# A nanobody against a bacterial cupin domain protein

A loop proline sits at the centre of this site on the target, a bacterial cupin domain protein. Aromatic side chains of the starting nanobody gather around it, and charged target residues lie nearby.

Target sequence: MNTNVLKDIPYADDKMGKRKVVDTDDILIMQIALKPGQAVPDHNANSNVHLLIIEGTITANLDGTENTLEKGSLTPVAYKTPMQIKNKTDTPATFLVLKTPNPAKMS

Starting nanobody: QWQLVESGGGLVQAGGSLRLSCTASGRTFSDNSNGWYRQTAGNEREWVAFIFEYDQKVYADSVKGRFTISRDNAKNTVYLQMNSLKPEDTAVYYCARYPESSGSRGRKPYWGQGTPVTVSS

Structure prediction before any mutation:
């Protein structure tokens, strides 16, 4: 299946939007869409993660260190790292969460 | 140099419609994301709608289903069609363009001067 991550981006009301882009044993790719002020619920990384910013700017606190992630950045996040991710800007943002392996395969 | 010029504001009764326009004068842009924002007295500017270069459109929850953002690249113009207007939509409406090269230091928009909209009950 071919998904264009620039089309029909899953922005949602009241909470983060998300969709599954790839779901195989080796990799899970989720797309997250955040309107201004929206956040991903706080959690620890449930696999080894890379964050790829597609549009906009995302603030990510990774294990206590705040990062401002701009369009085009690709940021590794190790398994179990605490993450707080928010769109603190006044423009919509979207990014990919690449998880290797699929969290379902993390024993 | 170039400017963003908003127009189409005014006084309208609740339930009515207005169409705002935002024209970039002085140059043509082929790759432009645009947003509409509004501000009431004593409050911070509030995001209303955004259109990406690739035509994805996004709306604030309070206006979704009532407002439509659109673009005419040949006229270098972005529109905000506002239907089913409510008194709480009363504000000065601003058009913004975000340069693609803002980077991690935050985006610095170019703003128009604003067009007032008043919705009477």
């Amino acid at each position: 299946m071919n998904t264009n991550v620039l089309k029909d981006i899953p922005y949602a009301d009241d909470k983060m939007g998300k969709r599954k882009v790839v779901d195989t044993d080796d990799i899970l790719i989720m797309q997250i869409a955040l309107k201004p002020g929206q956040a991903v619920p706080d959690h620890n990384a449930n696999s080894n993660v890379h964050l790829l910013i597609i549009e906009g700017t995302i603030t990510a606190n990774l294990d206590g260190t705040e990062n401002t992630l701009e369009k085009g950045s690709l940021t590794p996040v190790a398994y179990k790292t605490p993450m707080q991710i928010k769109n603190k800007t006044d423009t919509p943002a979207t990014f990919l969460v690449l998880k290797t392996p699929n969290p379902a395969k993390m024993s | 140099q170039w400017q963003l010029v908003e127009s189409g504001g005014g006084l309208v009764q609740a339930g009515g419609s207005l169409r705002l326009s935002c024209t970039a004068s002085g140059r043509t842009f082929s790759d432009n994301s645009n947003g509409w924002y509004r501000q009431t007295a004593g409050n911070e500017r509030e995001w209303v709608a955004f259109i990406f270069e690739y035509d994805q459109k996004v709306y604030a929850d309070s206006v979704k289903g009532r407002f439509t953002i659109s673009r005419d690249n040949a006229k270098n113009t972005v529109y905000l069609q506002m239907n089913s207007l409510k008194p709480e939509d009363t504000a000065v409406y601003y058009c913004a363009r975000y340069p693609e090269s803002s980077g991690s230091r935050g985006r610095k928009p170019y703003w128009g001067q604003g067009t007032p909209v008043t919705v009477s009950s």

All structures and outcomes here are computed predictions, not measurements. Numbering runs sequentially along each chain, without an antibody scheme.

The proline is the target's P92, covered by the binder's W47, F50, F52 and V58. Each mutant is built on and compared with the baseline, the best design so far, and its substitutions carry forward only where stated.

## The CDR2 loop and the CDR3 flank

Y to F at position 54 leaves the ranking about level. In CDR2, the tyrosine rests against the target's L6, I9 and E55, while phenylalanine lies against the target's L6 and K7. Contacts shift elsewhere too, with no apparent net benefit.

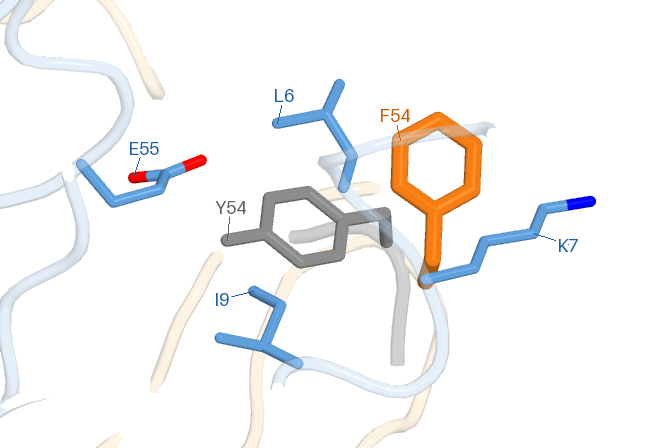
Y to F at position 54, with the old side chain gray, the new one orange and target residues L6, K7, I9 and E55 blue. Only one of the repeated predictions is pictured each time, with dashes for its possible hydrogen bonds; the discussion ignores those that don't recur across predictions.

A mutant combining Y to K at position 98 with S to R at position 104 also ranks about the same. CDR3 gives up its packing against the target's T91 and a glancing contact with the target's E70. Neither new side chain finds a steady partner, though small rearrangements in CDR2 may compensate.

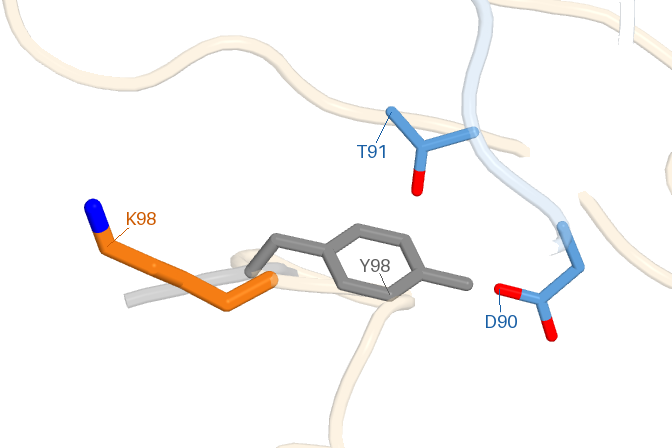
Y to K at position 98, beside the target's D90 and T91.

With R to L at position 107, the design ranks lower. This CDR3 arginine only grazes the target's T57 and T91, yet the leucine mutant cannot be placed reliably. Such faint contacts do not explain the loss.

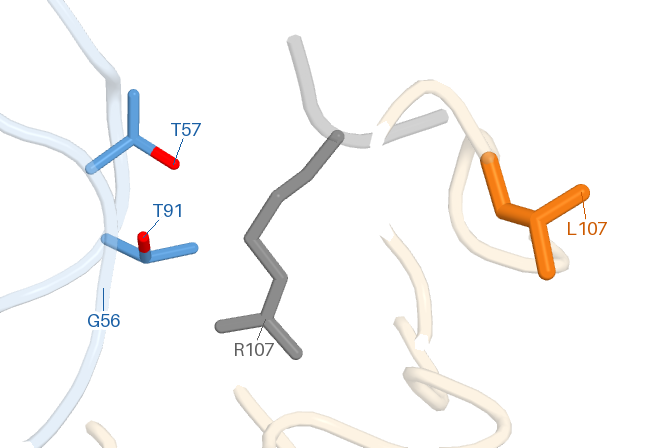
R to L at position 107, overlaid on the earlier design's pose, with the target's G56, T57 and T91.

E to H at position 53 ranks far higher and becomes the baseline. The CDR2 glutamate has no lasting contact with the target, and histidine just reaches the target's E55. The likely benefit is electrostatic: a mostly neutral side chain that can donate a hydrogen bond replaces a negative charge near another carboxylate.

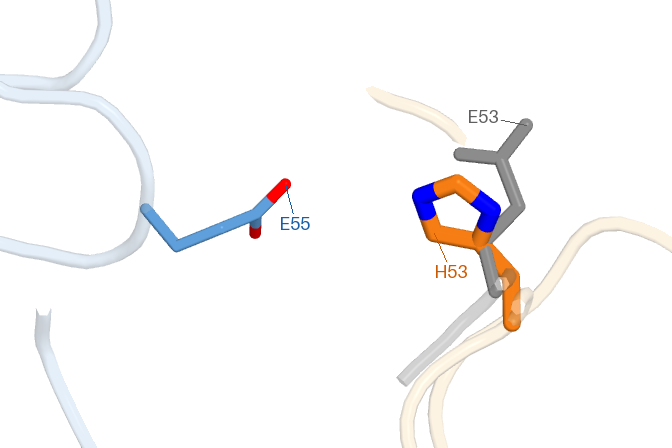
E to H at position 53, near the target's E55.

## Around the target's D90, T91 and P92

Y to F at position 98 makes little difference to the ranking. Both rings lie against the target's T91, so the tyrosine hydroxyl appears dispensable.

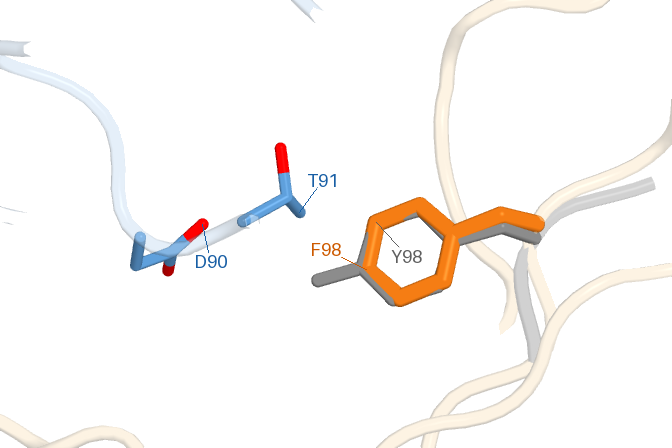
Y to F at position 98, with the target's D90 and T91.

After V to W at position 58, predicted affinity falls sharply. This CDR2 valine nestles among the target's Y11, K35 and P92, and the tryptophan mutant has no dependable binding pose. The large indole probably cannot fit the space that valine fills.

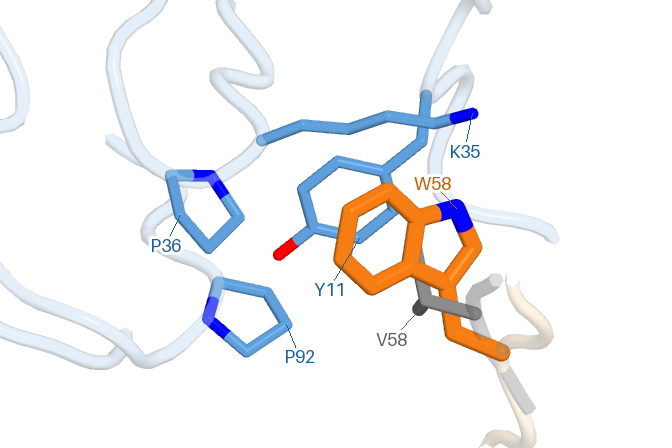
V to W at position 58, among the target's Y11, K35, P36 and P92.

Y to T at position 98 ranks far worse. Packing against the target's T91 disappears and nothing replaces it. Threonine keeps a hydroxyl but seems too short to span the gap that either aromatic ring crosses.

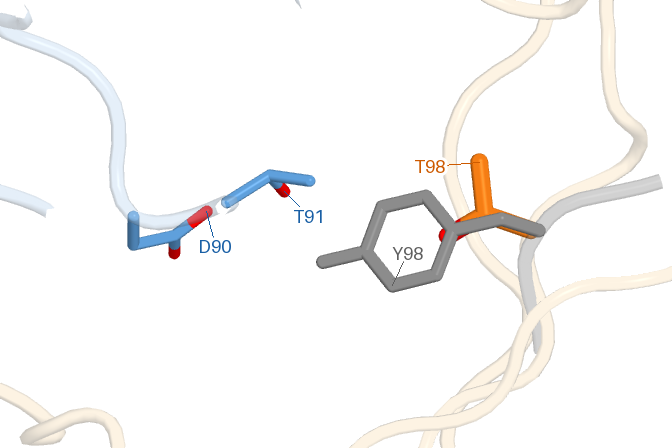
Y to T at position 98, facing the target's D90 and T91.

Y to K at position 98, this time alone, underperforms in silico. Lysine trades the packing on the target's T91 for a salt bridge with the target's D90, apparently a poor exchange. Its earlier neutral showing comes with the binder's E53 and R104 present, so the value of the ring may depend on the surrounding sequence.

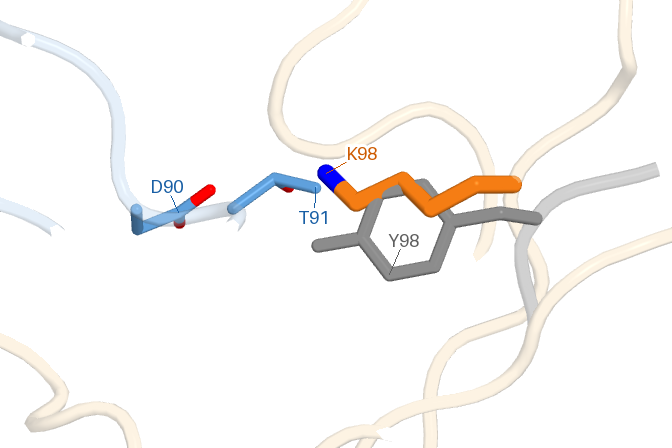
Y to K at position 98, alongside the target's D90 and T91.

## CDR2 and the target's N-terminal loop

Together, Y to K at position 54 and Q to N at position 56 rank lower. Lysine only brushes the target's L6, where tyrosine covers the target's L6, I9 and E55. The shorter asparagine loses glutamine's packing on the target's D8 and I9, and its hydrogen bond moves along the target backbone from I9 to L6. Either change could be responsible.

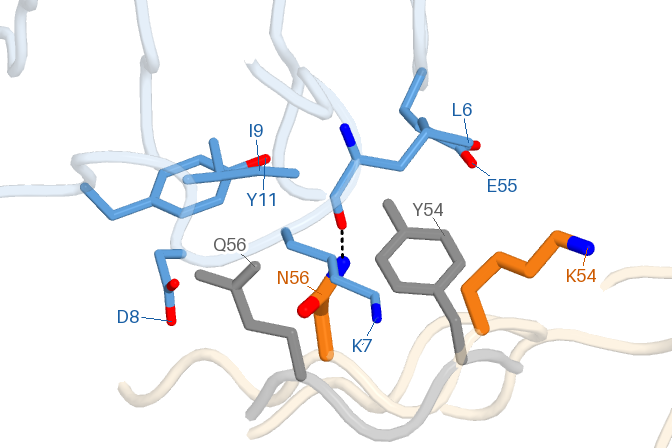
Y to K at position 54 and Q to N at position 56, with the target's L6, D8, I9 and E55.

Pairing F to V at position 50 with Y to M at position 54 brings a large drop in predicted affinity. The mutant removes one ring from the target's T91 and P92 and another from the target's L6, I9 and E55, and its placement becomes uncertain. Lost packing is a plausible cause, but the two effects cannot be separated.

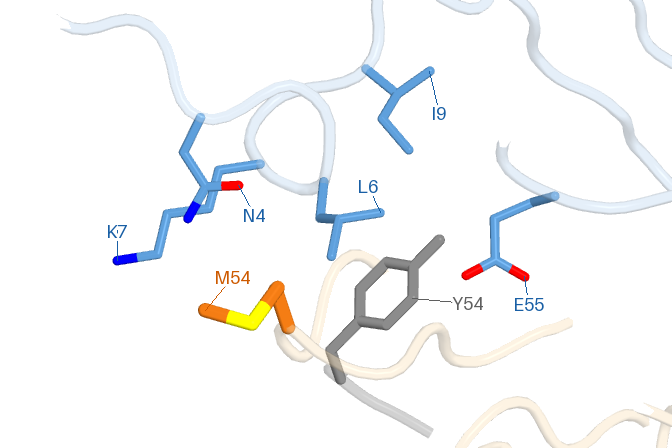
Y to M at position 54, near the target's N4, L6, K7, I9 and E55.

## CDR1

T to S at position 28 with N to D at position 34 ranks on a par with the baseline. Neither CDR1 position holds a steady contact with the target before or after, which fits the unchanged ranking.

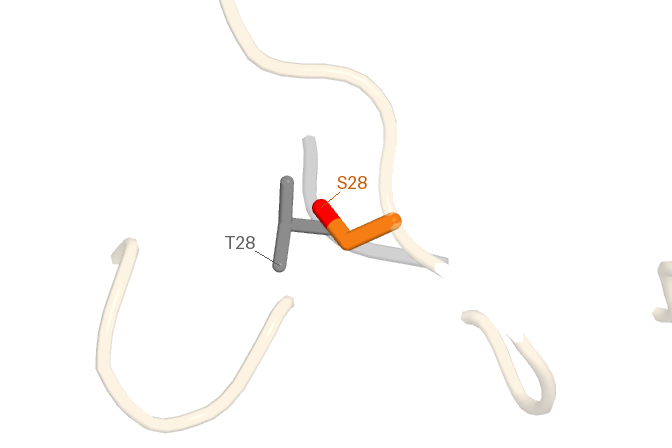
T to S at position 28, with no target residue close enough to draw.

## The target's E55 and its surroundings

The mutant carrying Y to Q at position 59 and R to Y at position 107 ranks worse. Position 59, in CDR2, keeps its backbone hydrogen bond to the target's K35. In this baseline the binder's R107 forms a salt bridge with the target's E55, despite lying near the target's positive K71. Tyrosine instead hydrogen-bonds to that glutamate and leans on the target's G56. The lost charge pair may matter, although neither substitution is tested alone.

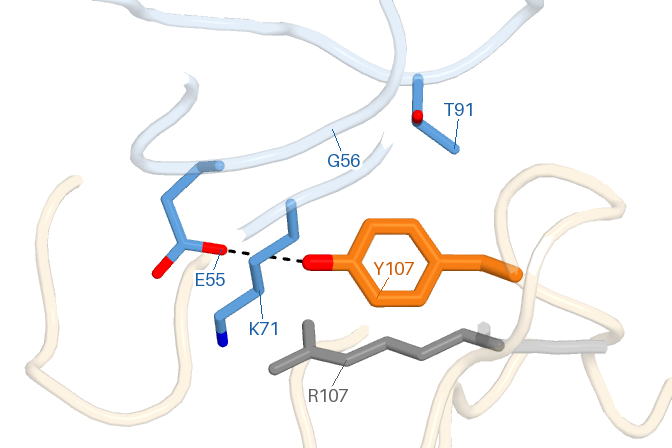
R to Y at position 107, with the target's E55, G56, K71 and T91.

F to D at position 52 plus R to S at position 107 ranks far lower. The phenylalanine packs against the target's Y11, E55 and P92, whereas aspartate merely skims the target's L6 and I9. Serine loses the salt bridge, and the binder's Y54 and V58 shed some packing. Both substitutions make the binder more negative near the target's E55, which may compound the loss of the ring.

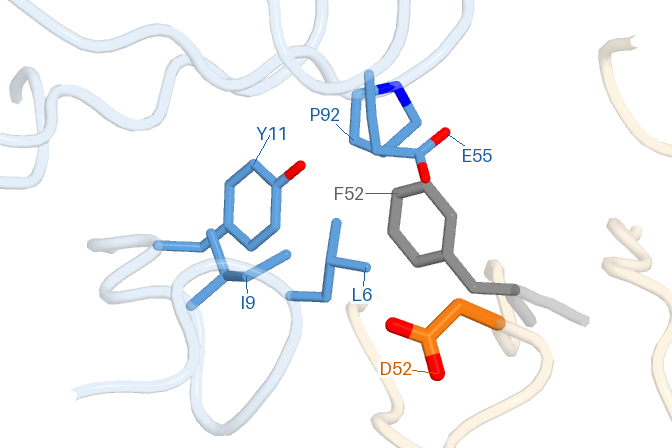
F to D at position 52, among the target's L6, I9, Y11, E55 and P92.

With Y to R at position 54, predicted affinity holds roughly steady. Arginine keeps the contact with the target's L6 but gives up the target's I9 and E55. A ring is therefore not essential here, perhaps because a long, positive side chain also suits a leucine with an acidic neighbour.

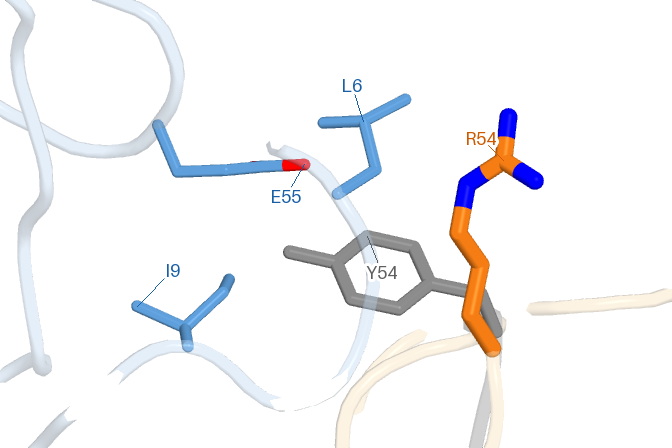
Y to R at position 54, beside the target's L6, I9 and E55.

## The CDR3 edge

Y to P at position 98, made with R to K at position 105, underperforms by a wide margin in silico. Proline scarcely reaches the target's T91, and lysine loses arginine's faint contact with the target's E70. The binder's D61 also loses its hydrogen bond to the backbone of the target's D14. Proline may distort CDR3 as well as removing the aromatic ring, but its share of the loss is unknown.

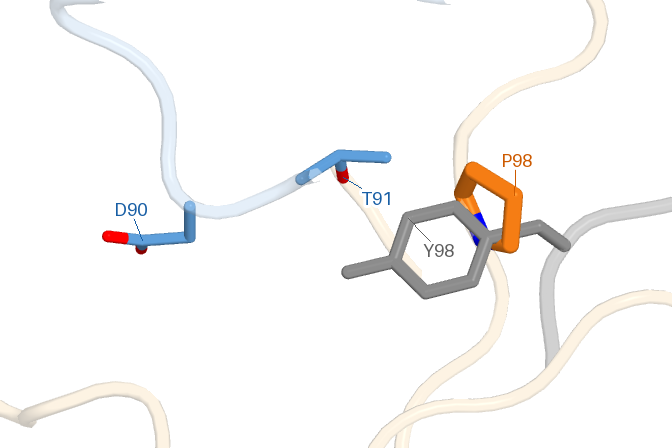
Y to P at position 98, next to the target's D90 and T91.

## The CDR2 face and its neighbours

F to M at position 50 ranks higher and is carried forward. Methionine covers the target's T91 and P92 just as phenylalanine does, while the binder's F52 loses touch with the target's Y11. A flexible hydrophobic chain evidently fits here, but the contacts do not explain the gain.

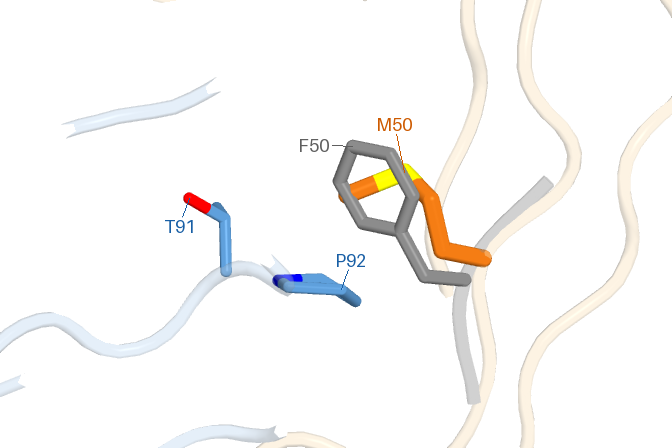
F to M at position 50, against the target's T91 and P92.

M to F at position 50 combined with Y to F at position 54 outperforms that baseline in silico and replaces it. The binder's F50 retains the contacts with the target's T91 and P92. Its F54 still packs against the target's L6, I9 and E55, but lacks tyrosine's hydrogen bond to that glutamate, which now accepts one from the binder's H53. The binder's F52 and Q56 also pick up the target's Y11 and D8, respectively.

Because position 50 simply reverts, the advance over the earlier H53 baseline belongs to F54. The same substitution is neutral in the starting design, suggesting that removing the hydroxyl helps once histidine is there to take over the hydrogen bond.

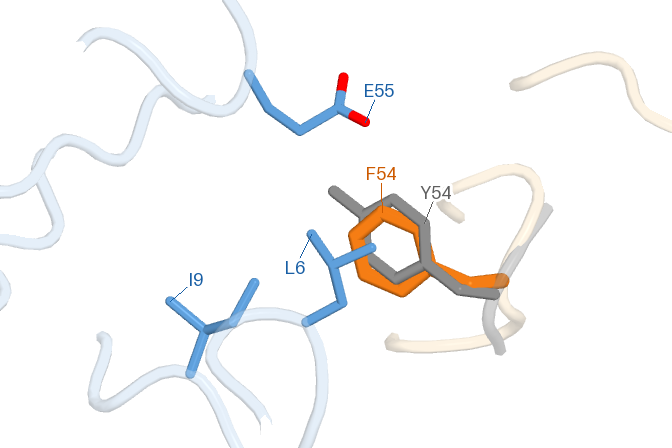
Y to F at position 54, with the target's L6, I9 and E55.

S to N at position 33 leaves the rank essentially unchanged. This CDR1 position goes from no steady contact to a light touch on the target's E55, while the binder's R107 loses its salt bridge there. That bridge thus seems dispensable in this setting.

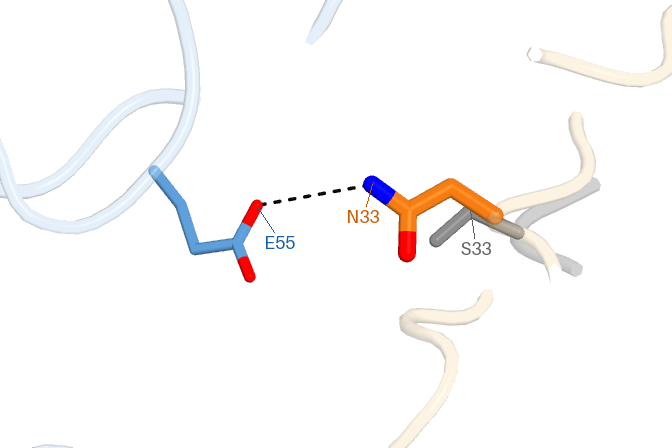
S to N at position 33, near the target's E55.

F to P at position 50 with F to L at position 54 sends predicted affinity far down. The baseline's rings cover the target's T91 and P92 and its L6, I9 and E55, but the mutant yields no trustworthy pose. Proline may disrupt the strand leading into the CDR2 loop, though leucine could contribute to the loss.

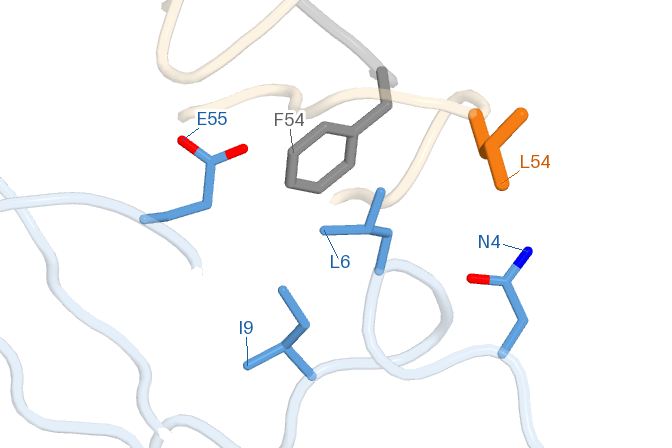
F to L at position 54, beside the target's N4, L6, I9 and E55.

## The whole interface

The best design carries E to H at position 53 and Y to F at position 54. It ranks far higher than the start, and its interface is predicted with confidence.

Final nanobody: QWQLVESGGGLVQAGGSLRLSCTASGRTFSDNSNGWYRQTAGNEREWVAFIFHFDQKVYADSVKGRFTISRDNAKNTVYLQMNSLKPEDTAVYYCARYPESSGSRGRKPYWGQGTPVTVSS

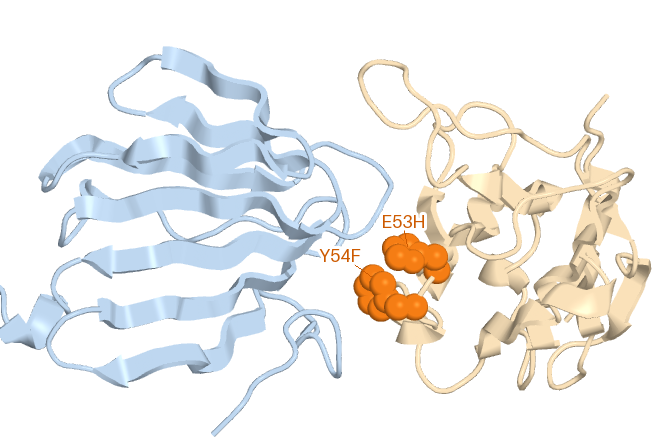
The final complex, with the target pale blue, the binder pale orange and the substituted side chains H53 and F54 as orange spheres.

The predictions favor a hydrophobic cover over the target's T91 and P92: phenylalanine or methionine at binder position 50, phenylalanine at 52, a compact valine at 58 and an aromatic ring at 98. Near the target's E55, they favor histidine over glutamate at binder position 53, preferably with phenylalanine at 54 reaching the target's L6 and I9, although tyrosine and arginine are tolerated at 54. Arginine is the best-supported choice at binder position 107, as is glutamine at 56 for reaching the backbone of the target's I9.

The framework contributes contacts that no substitution tests. The binder's Y37 hydrogen-bonds to the backbone of the target's D90, its W47 packs against the target's K35, P36 and P92, and its D61 and K64 form salt bridges with the target's K35 and D13, respectively.

On the binder, the predictions argue against bulk at 58, a short side chain at 98 and negative charge facing the target's E55. Valine or proline at 50 also looks risky, though that evidence comes only from double mutants.